Mutating an antibody Fv against a Desulfofustis ankyrin repeat-containing protein

The target is an ankyrin repeat-containing protein from Desulfofustis, possibly a single domain of it, and its residues carry no prefix: MSGTGKTRERIKAKAWMVLNRIRQVDIQKALDFTHDTQVTETLRGIRNNRAVLQYLLDAGCPADYLHLPEDMKQPTERTAQ

The starting Fv, with heavy (H:) and light (L:) chains each numbered sequentially, is: VH: EVQLQESGPSLVKPSQTLSLTCSVTGDSITNRLWSWIRKFPGNKLEYMGYILFGGFTKYHPSLKSRISITRDTSKNQYYLQLNSVTTEDTATYYCARKAGEYWGQGTSVTVSS VL: DIVLTQSPATLSVTPGDSVSLSCRASQSVFASVHWYQQKSHESPRLLIKYASTRNSGIPSRFSGSGSGTDFTLSINSVETEDFGMYFCQQNFMILKTFGGGTKLEIK

Predicted complex (target, then binder):
Amino acid sequence: MSGTGKTRERIKAKAWMVLNRIRQVDIQKALDFTHDTQVTETLRGIRNNRAVLQYLLDAGCPADYLHLPEDMKQPTERTAQ
Amino acid sequence: EVQLQESGPSLVKPSQTLSLTCSVTGDSITNRLWSWIRKFPGNKLEYMGYILFGGFTKYHPSLKSRISITRDTSKNQYYLQLNSVTTEDTATYYCARKAGEYWGQGTSVTVSS
Amino acid sequence: DIVLTQSPATLSVTPGDSVSLSCRASQSVFASVHWYQQKSHESPRLLIKYASTRNSGIPSRFSGSGSGTDFTLSINSVETEDFGMYFCQQNFMILKTFGGGTKLEIK
């Protein structure tokens, strides 16, 4: 993984999806995305698409698998940068 | 505010099909994950299955041959169908958003001849 | 299936007592455990999510702890409205499972 978090691939989240038979296209359809790039790039760590991350949280993916950006962390988990 | 409400028969005869409706207000059923959960006499809870965004469903293995969860997005409703019921299916049935973030009021179903 | 074992099955207490309810998972579910309360004639309500985070509107006397296989719901100074059933639920797998419940009743 690259060292900044902006490009950290979400390998554990992808593994969790496989365990639960959740395909990336299922997320694309549920979020009504025209293209799969928002889902694919979020899972590769290139983006932090909040709708994709929230969807995985709602489905039961552990939060620490998602490398959540600060604006999605619970207030007590946020740190001043 | 999200609200869920179950509706359907309170009495079903053995071997028949149990059909329940969950009506949702305050959110779209095409978002999130929407579940059916039941509570047996004796306070045992069982997660029966769900319908996920895009219409994907997943069922508890013990129910897989008998259960169907479907939806009608134009009515913002999702449904439980349980075939070939027995007295062991007597329970209170709940619809819920996600794993139980919000629950409906529950509907009591008795399977009896 | 991931099995959740709750203990004790029944806990009899006087209002004002502090109590702890146990939930043990048959395999690691990390921190992916939720706690629900169900009072007589009511639907379950979510108390604690992800082992330790109180849901919105839940009084501070409720707290949760644990990770891996061992989880605890604590109620500091039980109030009369707290009597009822308490269930843990694992949320690591999309097909959730519940514990058998602990009944909290007045002594």

All structures and outcomes here are predicted by computation, and none has been measured.

1. Is the variant with lysine in place of L:Asn91, in CDR-L3, predicted to bind more strongly or more weakly than the starting design? More weakly. Neither design settles into a reliable pose on the target, so no contacts can explain the cost of this longer, positively charged side chain. The starting design remains the reference, meaning the best design so far.

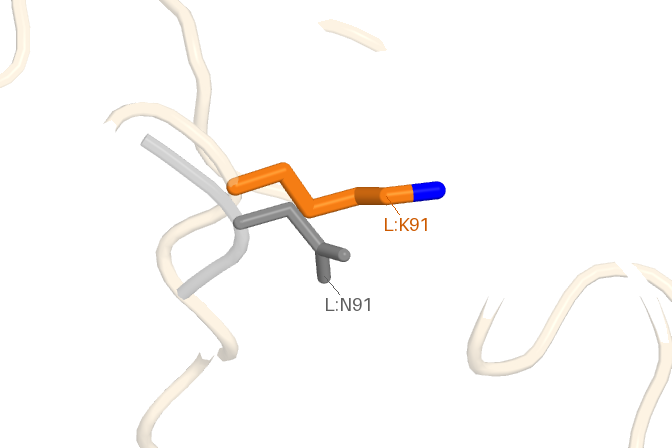
Lysine in place of L:Asn91, with the old side chain gray and the new one orange; target residues, blue in these close-ups, are too distant to appear. The close-ups each come from a single predicted structure, whose polar contacts are dashed; the text goes by what most predictions agree on, which may be fewer bonds.

2. In what direction, if any, would valine in place of H:Lys98, in CDR-H3, move predicted binding? Upward. The Fv now adopts a definite pose, with H:Val98 resting against Asp58 on a target helix. Lysine might seem the natural partner for an aspartate, but a short, branched side chain may simply fit this spot better. The valine is carried forward in the new reference.

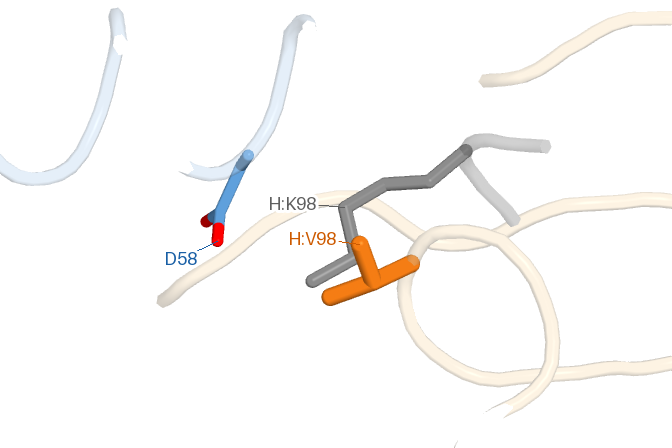
Valine in place of H:Lys98, shown with target Asp58.

3. Would asparagine in place of H:Gly54 (CDR-H2), together with valine in place of L:Thr53 (CDR-L2), make modelled binding weaker or stronger? Weaker, most likely. In the reference, H:Gly54 forms a backbone-to-backbone hydrogen bond with Ala30, while L:Thr53 has no lasting contact. The variant has no dependable pose. A side chain at H:54 may disturb that close approach, though the two mutations cannot be judged separately. Both are dropped.

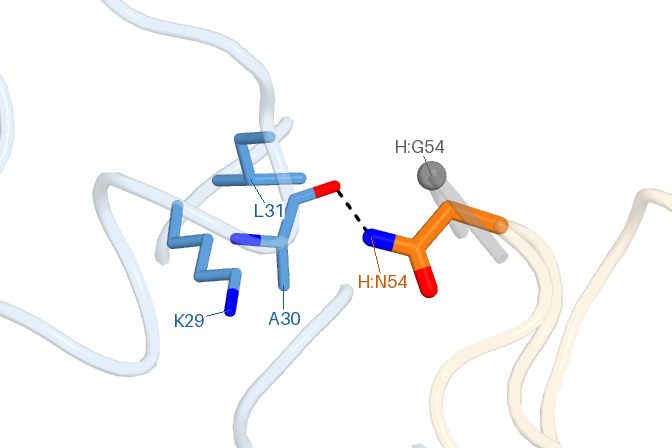
Asparagine in place of H:Gly54, shown with target Lys29, Ala30 and Leu31.

4. Is the variant with histidine in place of L:Ser32 (CDR-L1) and phenylalanine in place of L:Tyr50 (CDR-L2) a stronger or weaker binder in the prediction? Much weaker. The serine only grazes Gly60 and Pro62, and the tyrosine only grazes Leu57, yet changing them leaves the pose uncertain. Histidine may be too bulky beside the target loop, but the loss of the tyrosine hydroxyl could also matter. The reference stands.

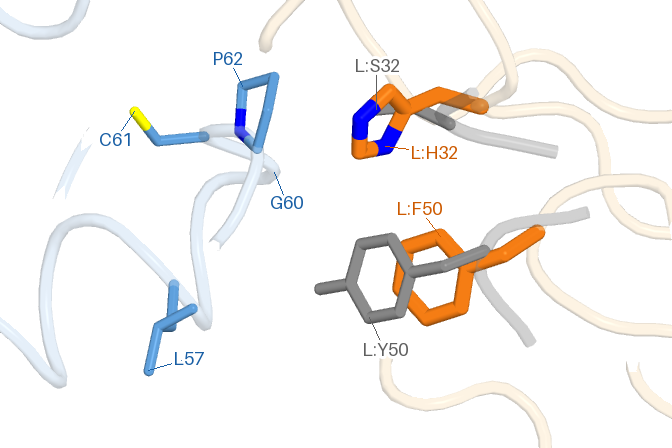
Histidine in place of L:Ser32 and phenylalanine in place of L:Tyr50, shown with target Leu57, Gly60, Cys61 and Pro62.

5. Which way, if at all, would phenylalanine in place of H:Leu33 (CDR-H1) and tyrosine in place of H:Phe56 (CDR-H2) shift expected binding? Upward. The leucine lay against Asp58 alone, whereas the phenylalanine ring covers Tyr55, Asp58 and Ala59. H:Tyr56 reaches Ala30, where its predecessor had no consistent partner. Broader packing on these helices plausibly outweighs the contact lost between L:Ile94 and Ile22. Both mutations enter the reference and share the credit.

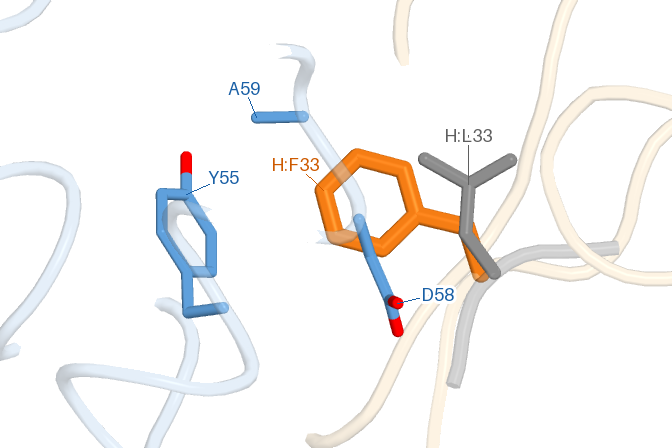
Phenylalanine in place of H:Leu33, shown with target Tyr55, Asp58 and Ala59.

6. Would glutamate in place of L:Phe92 and tyrosine in place of L:Ile94, both in CDR-L3, be expected to weaken or strengthen binding? Weaken it, and by a wide margin. L:Phe92 nestles against Trp16, Leu19 and Pro62, with a backbone hydrogen bond to Trp16. L:Ile94 touches Ala59 and bonds through its backbone to Asn20. The variant yields no reliable pose. Putting a carboxylate against that hydrophobic patch is the likelier cause, although the tyrosine may contribute. Neither is kept.

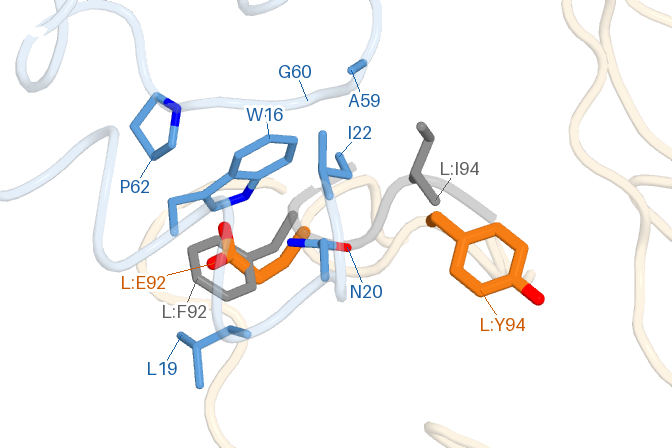
Glutamate in place of L:Phe92 and tyrosine in place of L:Ile94, laid onto the earlier design's pose near target Trp16, Leu19, Asn20, Ala59 and Pro62.

7. Is the variant with tyrosine in place of both H:Phe53 (CDR-H2) and L:Phe92 (CDR-L3) modelled as a stronger or weaker binder than the reference? Weaker. H:Phe53 lay against Leu31 and Asp32; the tyrosine lies against Ala30, Leu31 and Tyr55 and hydrogen-bonds to Asp58 and the Tyr55 backbone. L:Tyr92 keeps the old contacts and adds Tyr65, and L:Ile94 regains Ile22. These richer contacts do not explain the decline, and the reference keeps both phenylalanines.

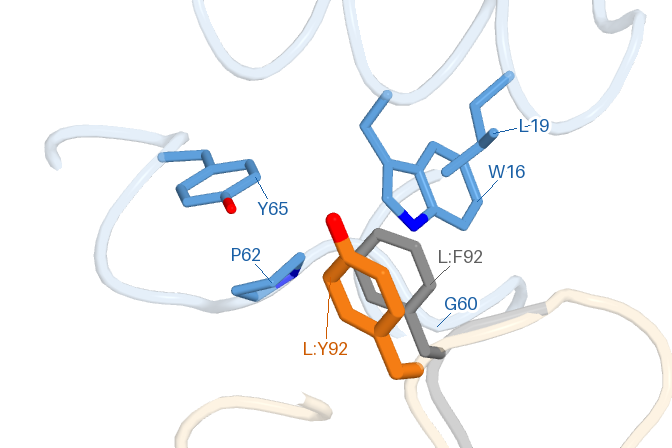
Tyrosine in place of L:Phe92, shown with target Trp16, Leu19, Pro62 and Tyr65.

8. In what direction, if any, would tyrosine in place of L:Phe92 and asparagine in place of L:Met93, neighbors in CDR-L3, move computed binding? Sharply downward. The methionine lay against Asn20, next to the phenylalanine's hold on Trp16, Leu19 and Pro62, and the variant cannot be placed with confidence. Since L:Tyr92 kept those contacts in the previous variant, suspicion falls on the shorter, polar asparagine, though it is not tested alone. The pair is discarded.

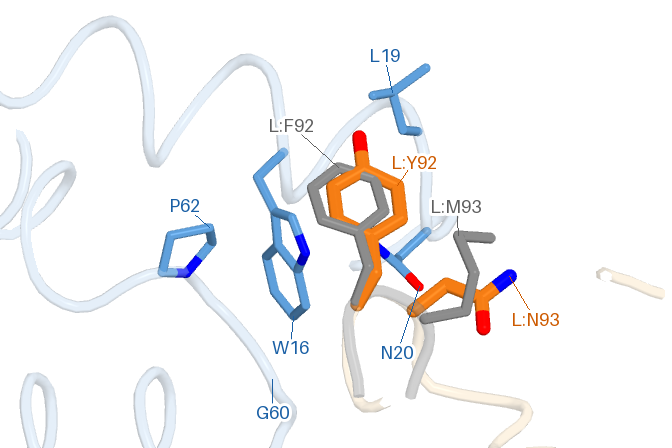
Tyrosine in place of L:Phe92 and asparagine in place of L:Met93, laid onto the earlier design's pose near target Trp16, Leu19, Asn20 and Pro62.

9. Would the variant with asparagine in place of H:Arg32, in CDR-H1, be predicted to bind more weakly or more strongly? Far more weakly. The arginine lies along Gln54 and Asp58 and forms a salt bridge with Asp58. Asparagine has neither its reach nor its charge, and this single mutation leaves the Fv without a clear pose. The arginine appears to be an anchor, and it stays.

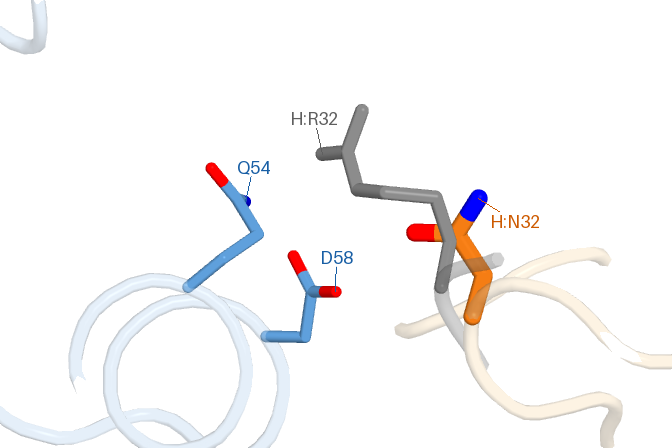
Asparagine in place of H:Arg32, shown with target Gln54 and Asp58.

10. Is the variant with lysine in place of H:Arg32 expected to be a stronger or weaker binder than the reference? Weaker. Lysine keeps the positive charge, and a pose survives, but it only brushes Gln54 and Asp58 and the salt bridge is gone. Charge alone seems insufficient: arginine's longer reach and flat guanidinium group probably suit the carboxylate better. The reference is unchanged.

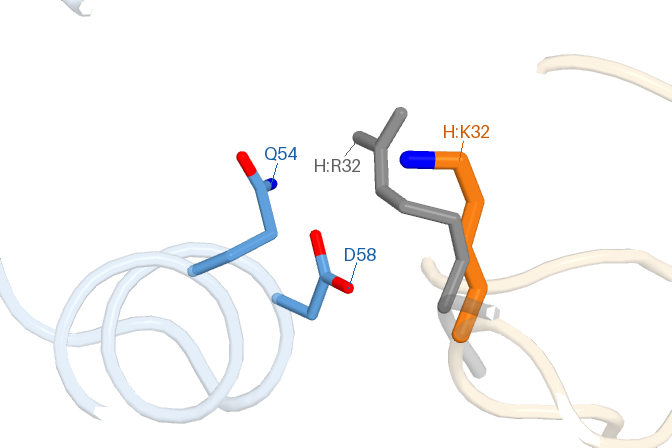
Lysine in place of H:Arg32, shown with target Gln54 and Asp58.

11. In what direction, if any, would isoleucine in place of H:Leu52, in CDR-H2, move predicted binding? No direction; it stays about where it was. Both side chains rest against Ala30 and Tyr55. They match in size and hydrophobic character, and the site seems indifferent to where the chain branches. The reference keeps leucine.

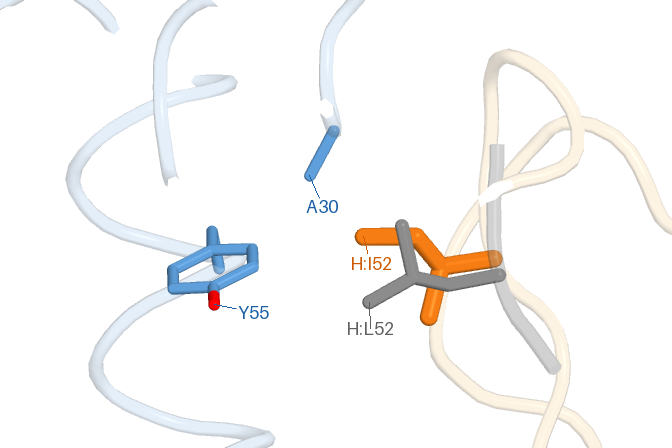
Isoleucine in place of H:Leu52, shown with target Ala30 and Tyr55.

12. Would leucine in place of L:Phe30 (CDR-L1), with tyrosine in place of L:Phe92 (CDR-L3), make modelled binding weaker or stronger? Probably neither; the designs are roughly equal. L:Phe30 only skims Tyr65, while the leucine settles against Pro62 and Tyr65. L:Tyr92 reproduces the packing on Trp16, Leu19 and Pro62 and the backbone bond to Trp16. The patch apparently accepts either ring, and the extra leucine contact brings no net gain. Neither mutation is adopted.

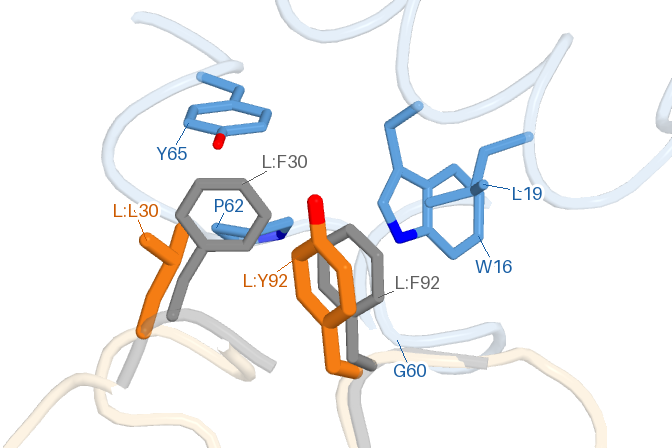
Tyrosine in place of L:Phe92 and leucine in place of L:Phe30, shown with target Trp16, Leu19, Pro62 and Tyr65.

13. Is the variant with threonine in place of H:Val98 (CDR-H3) and aspartate in place of L:Lys49 (framework) a stronger or weaker binder as computed? Weaker. Threonine has nearly valine's shape and still sits against Asp58. The lysine, however, hydrogen-bonded to Gln74 in a target loop, and the short aspartate finds no stable partner. That lost bond is the visible explanation, although added polarity at H:98 could also cost something. Both original residues stay.

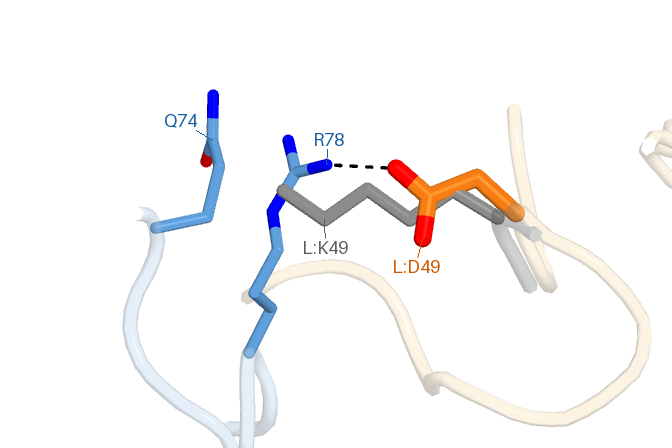
Aspartate in place of L:Lys49, shown with target Gln74 and Arg78.

14. Which way, if at all, would valine in place of L:Asn91 and tryptophan in place of L:Ile94, both in CDR-L3, shift expected binding? Upward. Valine, like the asparagine, only brushes Gly60. Tryptophan preserves the backbone hydrogen bond to Asn20 and packs against that residue, giving up the isoleucine's contact with Ala59. The broad indole may cover Asn20 well, or a nonpolar L:91 may suit the loop; the pairing leaves this open. Both are carried forward.

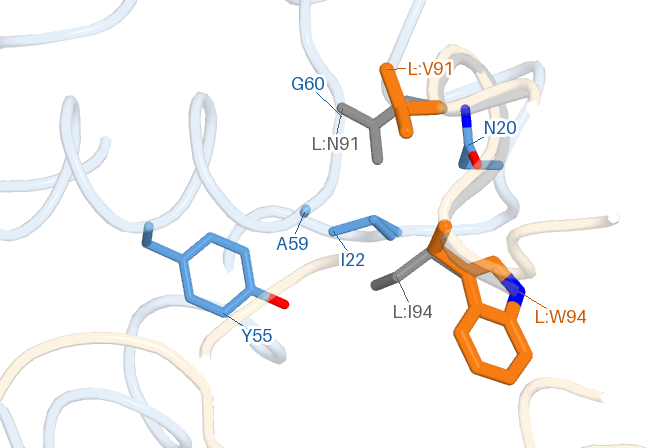
Tryptophan in place of L:Ile94 and valine in place of L:Asn91, shown with target Asn20, Ile22, Ala59 and Gly60.

15. Would aspartate in place of H:Leu52 (CDR-H2) and glutamine in place of L:Tyr50 (CDR-L2) be predicted to weaken or strengthen binding? Strengthen it, and greatly. The aspartate gives up leucine's contact with Ala30 but stays against Tyr55 and hydrogen-bonds to it. Nearby, H:Phe53 gains packing on Gln54 and Tyr55, and H:Gly54 recovers its backbone bond with Ala30. L:Gln50 has no steady partner, where the tyrosine just grazed Gln74. A better seated CDR-H2 is the likely explanation, though the aspartate is not tested alone. Both join the reference.

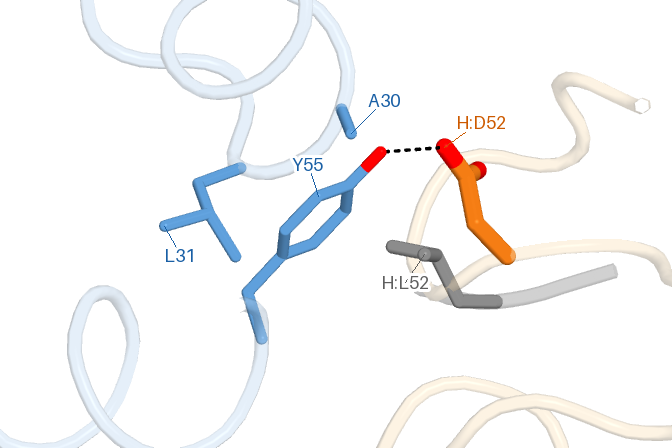
Aspartate in place of H:Leu52, shown with target Ala30, Leu31 and Tyr55.

16. Is the variant with tyrosine in place of H:Phe33 (CDR-H1) and glycine in place of L:Thr53 (CDR-L2) modelled as a stronger or weaker binder? Weaker. Tyrosine retains the packing on Tyr55, Asp58 and Ala59 and the backbone bond to Asp58, and adds a hydrogen bond to Tyr55. H:Lys58 also gains a bond to the Asn20 backbone, while glycine loses only a faint touch on Thr76. The contacts do not account for the drop; a buried hydroxyl or a looser CDR-L2 might. The reference holds.

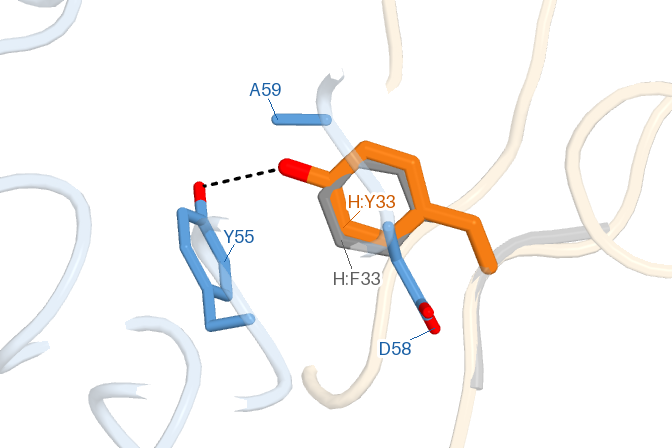
Tyrosine in place of H:Phe33, shown with target Tyr55, Asp58 and Ala59.

17. In what direction, if any, would valine in place of H:Asn31 (CDR-H1) and glutamine in place of H:Gly54 (CDR-H2) move computed binding? Downward. Either residue at H:31 only skims Gln54 and Asp58. The glutamine keeps the backbone bond with Ala30 and adds packing on Ala30 and Asp32, but H:Asp52 loses its hydrogen bond to Tyr55. That loss may outweigh both the new packing and the relief of H:Glu101 no longer sitting near the like-charged Asp58. Neither mutation is kept.

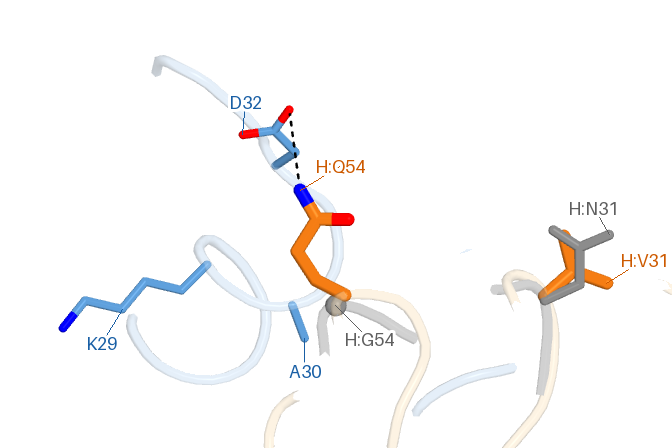
Glutamine in place of H:Gly54 and valine in place of H:Asn31, shown with target Lys29, Ala30 and Asp32.

18. Would glutamine in place of H:Lys58 (CDR-H2), with tyrosine in place of L:Phe92 (CDR-L3), make expected binding weaker or stronger? Probably neither; they come out about level. Glutamine loses the lysine's hydrogen bond to the Arg21 backbone and finds no replacement. L:Tyr92 keeps the phenylalanine's contacts and also reaches Tyr65. Either both effects are small or they cancel, and the reference is retained.

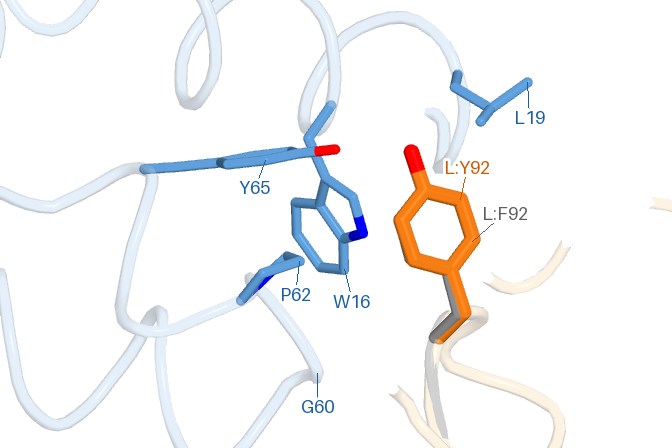
Tyrosine in place of L:Phe92, shown with target Trp16, Leu19, Pro62 and Tyr65.

The best design overall is variant 15, which carries H:Phe33, H:Asp52, H:Tyr56, H:Val98, L:Gln50, L:Val91 and L:Trp94. It has a confidently modelled interface and is predicted to bind far better than the starting Fv.

Its sequences are: VH: EVQLQESGPSLVKPSQTLSLTCSVTGDSITNRFWSWIRKFPGNKLEYMGYIDFGGYTKYHPSLKSRISITRDTSKNQYYLQLNSVTTEDTATYYCARVAGEYWGQGTSVTVSS VL: DIVLTQSPATLSVTPGDSVSLSCRASQSVFASVHWYQQKSHESPRLLIKQASTRNSGIPSRFSGSGSGTDFTLSINSVETEDFGMYFCQQVFMWLKTFGGGTKLEIK

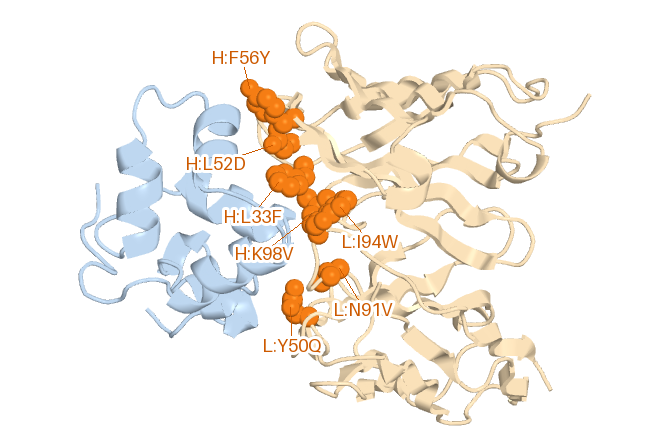
The whole final complex, with the target pale blue, the binder pale orange and the side chains that differ from the start as orange spheres.

On the target helix bearing Gln54, Tyr55, Asp58 and Ala59, the predictions favor arginine at H:32 for its salt bridge to Asp58, with compact valine at H:98 beside the same aspartate. They favor phenylalanine rings at H:33 and H:53, and aspartate at H:52 to hydrogen-bond with Tyr55. Glycine at H:54 bonds to the Ala30 backbone, while tyrosine at H:56 covers Lys29 and Ala30.

In the light chain, they favor an aromatic ring at L:92 against Trp16, Leu19 and Pro62, with tyrosine apparently tolerated but offering no clear gain. Methionine at L:93 and tryptophan at L:94 pack around Asn20, alongside valine at L:91. The backbones of L:92 and L:94 hydrogen-bond to Trp16 and Asn20, and L:Lys96 bonds to the backbone of Ala59.

The clearest thing to avoid is replacing H:Arg32, even with lysine. Judging from paired mutations, and so less certainly, the predictions also disfavor an acid at L:92 or L:49, a short polar residue at L:93, a bulky one at L:32, a side chain at H:54, and added hydroxyls at H:33 or H:53, even when these bring new hydrogen bonds.